# Shaping a nanobody against a Robiginitalea sorting domain protein

The target is the secretion system C-terminal sorting domain-containing protein from Robiginitalea.

Target sequence: MKQIYLLLFFMGTFGLAAQQTDAVAGSGEARIRLHPNPATANVVYIESDSAAPKTVRVYDLFGKVVLERRLSGDALAIDLLVPGVYMVRVEQKGRYATKKLVVR

Starting nanobody, numbered sequentially along its chain: EVQLVESGGGLVQPGGSLRLSCAASGYSITDYINGWYRQAPGKGREFVAAIFDDGYLYYADSVKGRFTISRDNSKNTVYLQMNSLRAEDTAVYYCAALDIRYLSNLYWGQGTQVTVSS

This is the structural model for those sequences.
Amino acid sequence: MKQIYLLLFFMGTFGLAAQQTDAVAGSGEARIRLHPNPATANVVYIESDSAAPKTVRVYDLFGKVVLERRLSGDALAIDLLVPGVYMVRVEQKGRYATKKLVVR
Amino acid sequence: EVQLVESGGGLVQPGGSLRLSCAASGYSITDYINGWYRQAPGKGREFVAAIFDDGYLYYADSVKGRFTISRDNSKNTVYLQMNSLRAEDTAVYYCAALDIRYLSNLYWGQGTQVTVSS
């Protein structure tokens, strides 16, 4: 079973899943909470309403990915980030959220 | 198609001021993180200031207190007011925009030269 979220997106029937829906992948609201923010220690927590794994990318203000992790829990180690402002993109269950992270 | 056009660069004495403008077209500036970056001769490009889609302002330590980023949404234009200029501010200044949804497309202007020299 594979699923077929695409069908739900378009027609209420299933079967077209693999097509592309490139724009859809970036638009879904994931209910994500990122704390503490500002971060003053080496760990932040990315919480959601699902226990599914999260893929997390942290971008600098040049658009470069400076940290990428797949998390099975909520803790993201950020000891590699120098103080600054970053954008965090979280993907979970095919949905995305983007949050600003201030590191002090 | 996204385009960014900087203007307002020039030659100025130390202690002077300049205001840079970045006219954006092909997108609304409120959908992007908009920023100013600079590249001095022989150096890599460095971050100067950014204004986020929600209005949050962030500055590099080297310009904090002297430079102010702002925007006028009705003109789709981002500004950098530069006061108390120093010789080490001499650089090509670039406007840039980063799409907050994808974070994968950083668009750059052509740059405008700022020279601080007595």
């Amino acid at each position: 079973m594979k699923q077929i979220y695409l069908l739900l997106f378009f027609m209420g029937t299933f079967g077209l899943a693999a097509q592309q829906t490139d724009a859809v992948a970036g638009s879904g609201e994931a209910r994500i909470r990122l704390h503490p923010n500002p971060a003053t220690a080496n760990v932040v927590y990315i919480e959601s309403d699902s226990a599914a794994p999260k893929t997390v990318r942290v971008y600098d203000l040049f658009g470069k990915v400076v940290l990428e992790r797949r998390l099975s829990g909520d803790a993201l180690a950020i000891d590699l980030l120098v103080p600054g402002v970053y954008m965090v993109r979280v993907e979970q269950k095919g949905r995305y959220a983007t949050k600003k992270l201030v590191v002090r | 198609e996204v385009q960014l056009v900087e203007s307002g660069g020039g030659l100025v004495q130390p202690g002077g001021s300049l205001r840079l403008s970045c006219a954006a077209s092909g997108y609304s500036i409120t959908d992007y993180i908009n920023g100013w970056y600079r590249q001095a001769p022989g150096k890599g490009r460095e971050f100067v200031a950014a204004i986020f889609d929600d209005g949050y302002l962030y500055y590099a330590d080297s310009v904090k207190g002297r430079f102010t980023i702002s925007r006028d949404n009705s003109k789709n234009t981002v500004y950098l007011q530069m006061n108390s200029l120093r010789a080490e501010d001499t650089a090509v200044y670039y406007c840039a925009a980063l799409d907050i949804r994808y974070l994968s497309n950083l668009y750059w202007g052509q740059g405008t030269q700022v020279t601080v020299s007595s």

All structures and changes in binding described here are computational predictions, unconfirmed by measurement.

## The CDR2 salt bridge and the CDR3 side chains

Step 1 makes the replacements D54Q and L103S, and by the model's reckoning the variant is a far weaker binder than its parent, the starting design. In the parent, D54 in CDR2 forms a salt bridge with target K100, while L103 in CDR3 rests against target Y59, M87 and T98. Glutamine removes the charge, serine removes most of the hydrophobic surface, and no reliable binding pose emerges. Either change could be responsible.

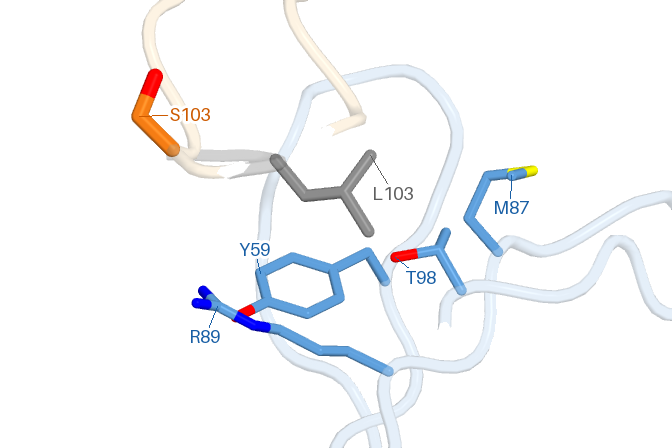
L103S overlaid on the parent's pose near target Y59, M87 and T98, with the old side chain gray, the new one orange and target residues blue. Throughout, dashed lines are the polar contacts of just the one model drawn; some don't hold up in repeat predictions, and the text doesn't count them.

Step 2 tries L98N with L103F, and the likely effect is that modelled binding gets weaker. In CDR3, asparagine 98 only grazes target G63, where leucine sat snugly. Phenylalanine 103 loses target M87 and T98 and scarcely reaches Y59, which suggests that being hydrophobic is not enough here and that shape also matters.

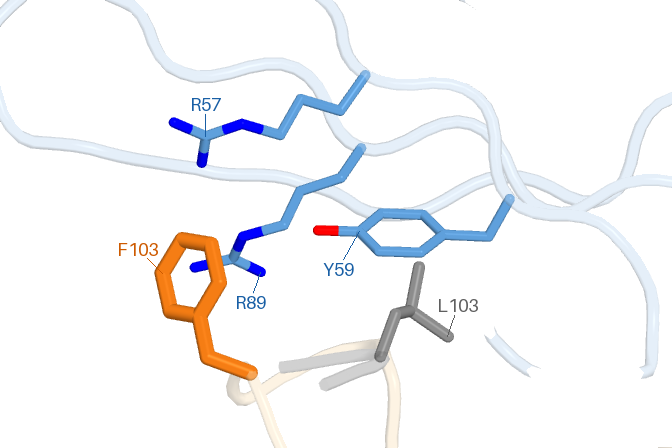
L103F near target R57, Y59 and R89, with the parent overlaid on the new pose.

Step 3 pairs Y102A with L103Y, which appears detrimental to predicted binding. Alanine gives up the faint contact of binder Y102 with target Y59 and R89. Tyrosine 103 hydrogen-bonds to target R57 and lies against Y59 and R89, but leaves M87 and T98. The new polar contact may not repay the lost packing, and the starting design remains the parent.

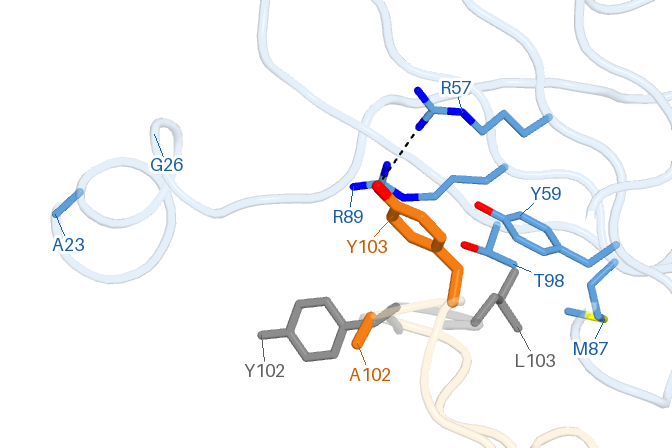
L103Y and Y102A with target R57, Y59, M87 and R89.

Step 4 combines D54E and L98F, and the computed outcome for engagement of the target is a large loss. The model cannot place this variant with confidence. Glutamate keeps the charge that paired with target K100 but holds it farther out, and phenylalanine adds bulk where leucine met target G63. Poor salt-bridge geometry and crowding are both plausible causes.

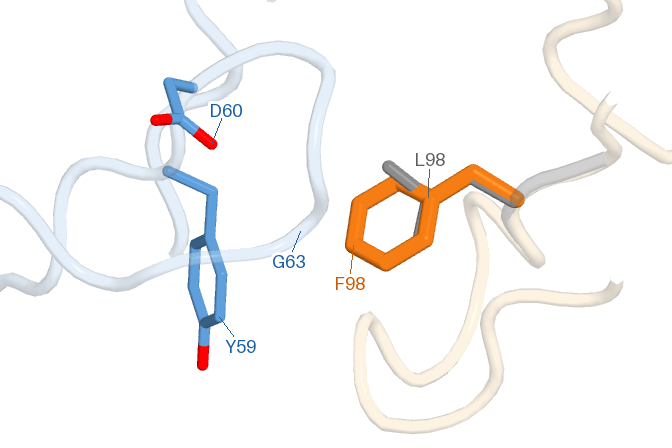
L98F on the parent's pose, beside target Y59, D60 and G63.

## The interface margins and the CDR2 aromatics

Step 5 introduces Y32W and Y102N, giving what the model reckons a stronger binder than the parent. Position 32 in CDR1 has no steady target contact with either ring. Asparagine 102 drops the tyrosine's light touch on target Y59 and R89, and binder L98 loosens from target G63. The contacts do not explain the gain. Both replacements are carried into the new parent.

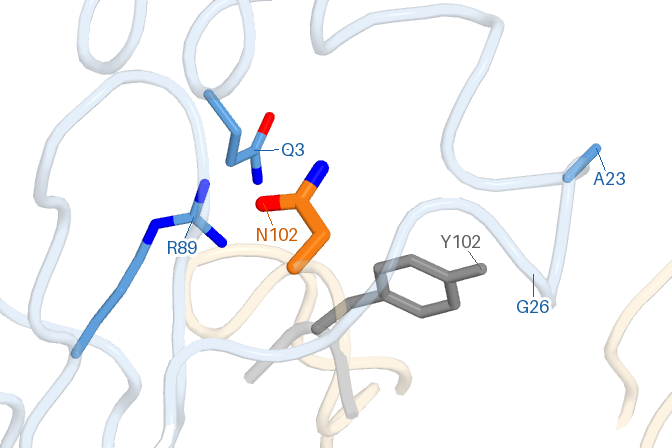
Y102N with target Q3, A23, G26 and R89.

Step 6 makes F52L and Y56K, with the expected effect that binding gets much weaker. The parent's F52 covers target V85, L61, M87 and K100, and its Y56 also leans on that lysine. The variant has no dependable pose. Leucine may cover the hydrophobic patch less fully, while a lysine at binder position 56 could repel target K100.

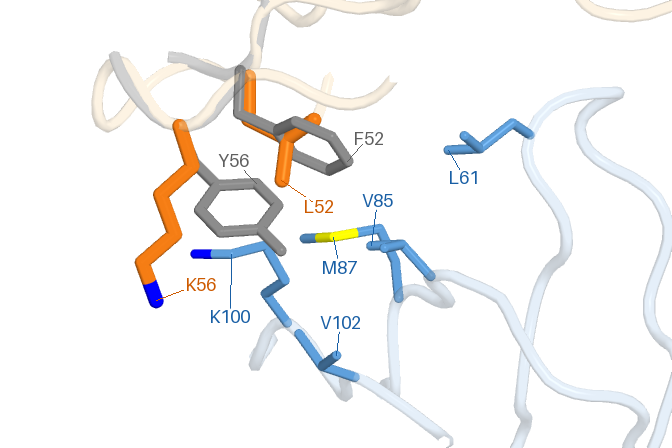
F52L and Y56K on the parent's pose, with target L61, V85, M87 and K100.

Step 7 joins Y56V to R101L, a pair that appears highly detrimental to modelled binding. Again the nanobody finds no convincing placement. Valine lacks the broad ring that lay along target K100, and leucine replaces an arginine that only skimmed target R89 and Y96. Position 56 is a suspect in this step and the last, though neither isolates it.

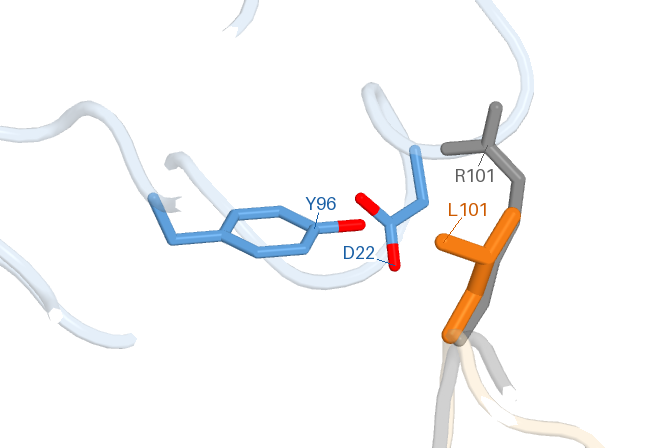
R101L on the parent's pose, near target D22 and Y96.

## CDR3 and the target's strands

Step 8 tests L103S alone, and the predicted outcome is a loss of engagement. Leucine nestles against target Y59 and M87, whereas serine merely brushes target R89. Binder F52 also slips off target L61 and M87, although binder Y56 picks up target V102. A nonpolar side chain at 103 thus seems to help seat CDR2 as well as its own loop.

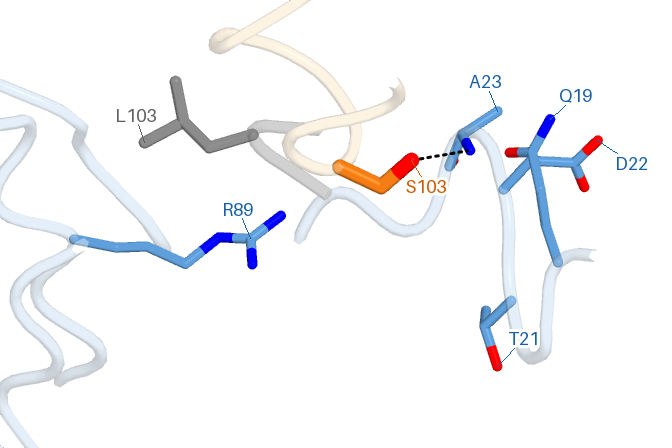
L103S near target D22, A23 and R89, with the parent overlaid on the new pose.

Step 9 installs R101P and L103P, and by the model's reckoning this variant binds more strongly than the parent. Where arginine made only glancing contact, the backbone of P101 hydrogen-bonds to target R89. Binder P103 stays against target Y59 but lets go of M87, and binder F52 loses target L61.

Proline restricts the backbone, so the pair may hold CDR3 in a shape suited to the target's strands. Removing a positive charge near target R89 could also help. Neither proline can be credited alone, and both enter the parent.

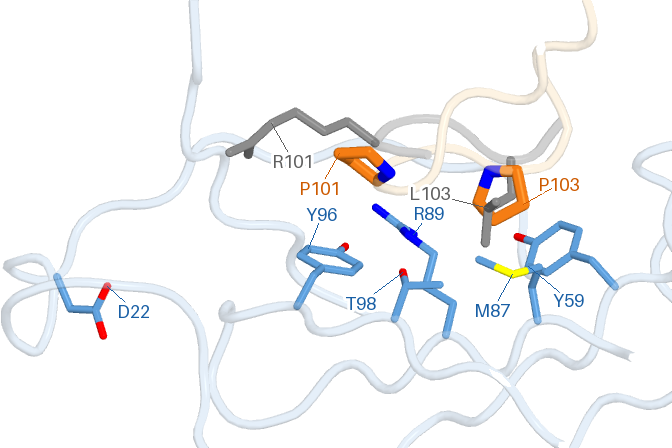
L103P and R101P with target Y59, M87, R89 and T98.

Step 10 couples Y58E with the reversal P103L, and the likely effect is much weaker computed binding. The parent's Y58 spans target L61, G84 and V85, of which glutamate keeps only V85. Leucine 103 regains target M87 and binder F52 regains target L61, but the pose shifts. The backbone hydrogen bonds from binder I100 to target T98 and from binder P101 to target R89 disappear. Since earlier parents accommodate L103, a charge on the nonpolar patch is the likelier culprit.

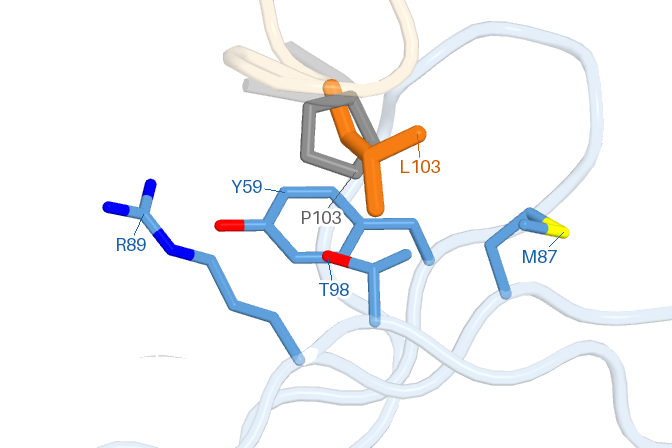
P103L among target Y59, M87, R89 and T98.

## The target's L61 loop and the surroundings of its K100

Step 11 brings in L98F and L106F, which together appear detrimental to predicted binding. Phenylalanine 98 presses on target L61 and M87, which leucine hardly reached, and binder position 106 meets target F62 with either side chain. Closer contact evidently need not mean a better design. The rings may crowd the interface, but the contacts alone do not show why it suffers.

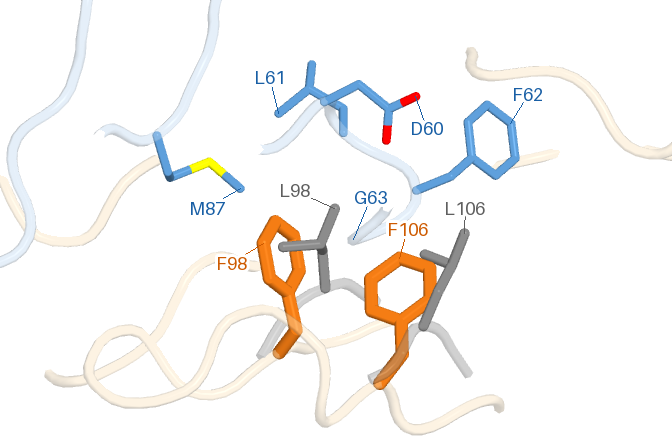
L98F and L106F beside target L61, F62, G63 and M87.

Step 12 combines D54I with L98F, and the modelled outcome is a large loss of engagement, with no trustworthy pose. Isoleucine cannot form the salt bridge to target K100, and phenylalanine again adds bulk by the target's L61 loop. Because the previous variant holds a pose while carrying L98F, suspicion falls mainly on the missing aspartate.

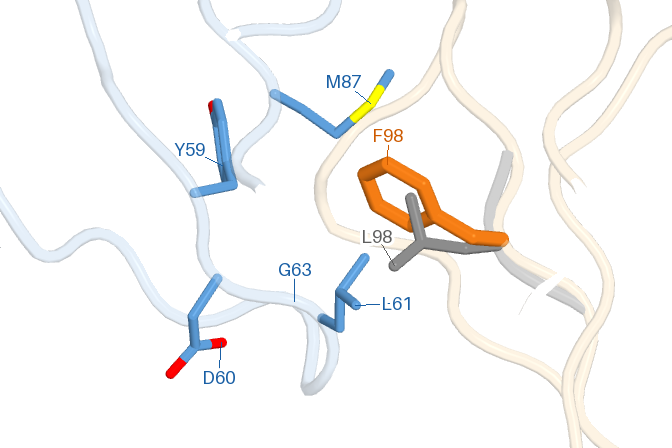
L98F on the parent's pose, near target D60, L61, G63 and M87.

Step 13 makes Y56S and P101E, yielding a far weaker binder by the model's reckoning. Glutamate 101 keeps the backbone bond to target R89 and adds a hydrogen bond and packing with target Y96. Serine 56, however, only grazes target K100, where tyrosine covered both K100 and V102. Binder D54 loses its salt bridge, binder F47 leaves target F62, and binder Y58 leaves target L61. One reading is that the Y56 ring steadies the lysine for pairing with the aspartate.

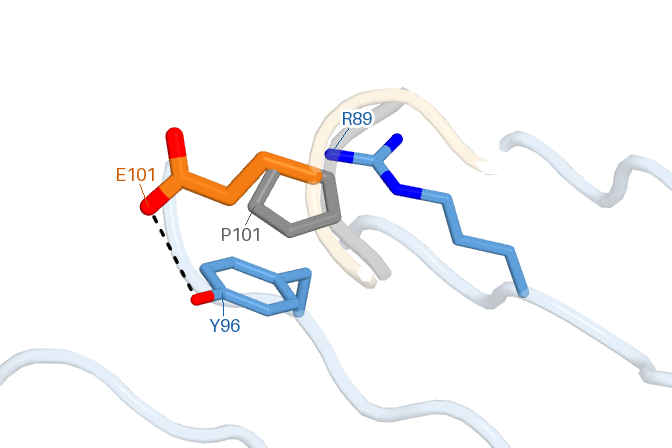
P101E with target R89 and Y96, with the parent overlaid on the new pose.

## Around target M87 and K100

Step 14 tries F52W with I100V, and binding is expected to get weaker. Valine 100 preserves the packing and backbone hydrogen bond with target T98. Tryptophan 52 keeps target V85 and K100 but trades M87 for L61, while binder Y56 gains target V85. The larger ring may fit the patch less well, though a cost from valine cannot be excluded.

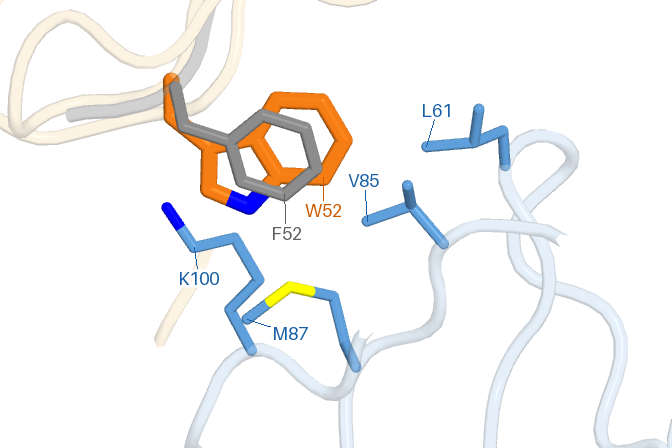
F52W with target L61, V85, M87 and K100.

Step 15 makes the single CDR1 replacement I33V, which appears beneficial to computed binding. Valine still rests on target M87, as isoleucine did, and binder F52 now reaches target L61 without giving up M87. Trimming one carbon plausibly leaves room for that ring to settle. This variant becomes the parent.

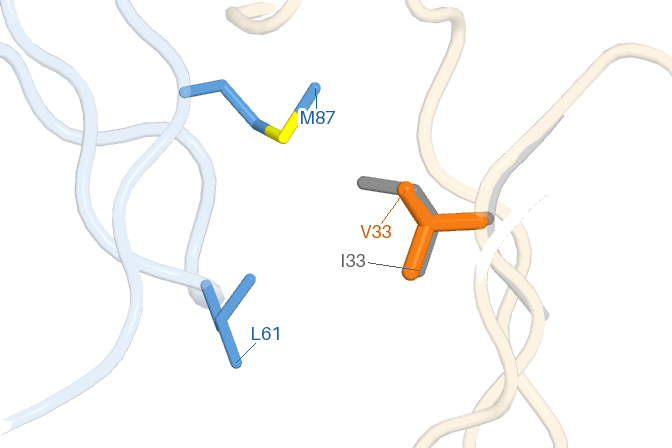
I33V beside target L61 and M87.

Step 16 tests D54Y alone, and the predicted outcome for engagement is a large loss. Tyrosine puts a bulky neutral ring in place of the carboxylate paired with target K100, and no credible pose remains. Here the damage traces to position 54 itself, whether through lost charge, added size or both. The parent is kept.

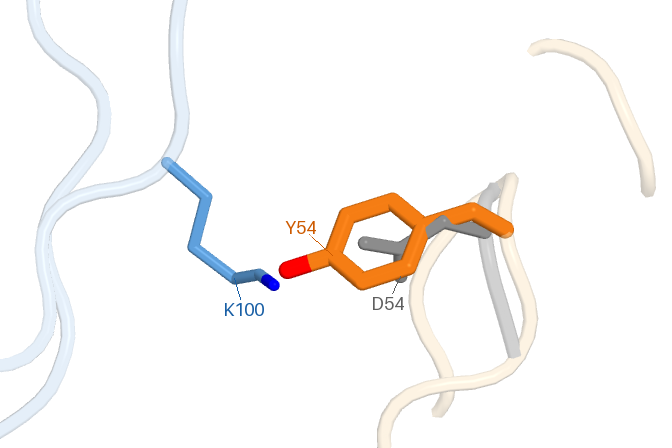
D54Y on the parent's pose, next to target K100.

## The interface as a whole

The best design comes from step 15 and carries Y32W, I33V, R101P, Y102N and L103P. It is predicted to bind far better than the starting nanobody, with a confidently modelled interface.

Final sequence: EVQLVESGGGLVQPGGSLRLSCAASGYSITDWVNGWYRQAPGKGREFVAAIFDDGYLYYADSVKGRFTISRDNSKNTVYLQMNSLRAEDTAVYYCAALDIPNPSNLYWGQGTQVTVSS

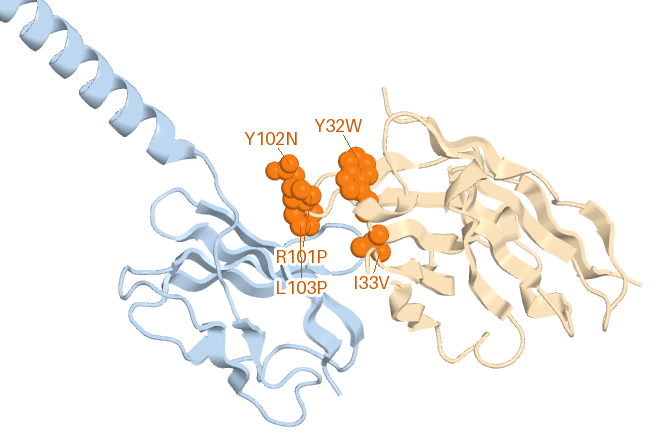
The final complex, with the target pale blue, the binder pale orange and side chains that differ from the start as orange spheres.

The predictions favor a short acidic side chain at binder position 54, facing target K100. Every variant without that aspartate fares far worse, even the one carrying glutamate, although only D54Y is tested alone. They also favor keeping the binder's aromatic F52, Y56 and Y58 over the surface formed by target L61, V85, M87, K100 and V102. Valine is preferred to isoleucine at binder position 33.

In CDR3, the predictions favor prolines together at 101 and 103, with P103 against target Y59 and M87, and the backbones of binder I100 and P101 bonded to target T98 and R89. The binder's L98, L106 and framework F47 meet the target's L61 and F62 loop, as does framework Y37, which hydrogen-bonds to its backbone. Neither framework position is varied, and the joint benefit of binder W32 and N102 remains unexplained.

The modelling argues against serine at binder position 103. Less directly, because the replacements come in pairs, it also disfavors stripping the CDR2 rings, enlarging F52, and placing aromatics at 98, 103 or 106, even when they bring new contacts.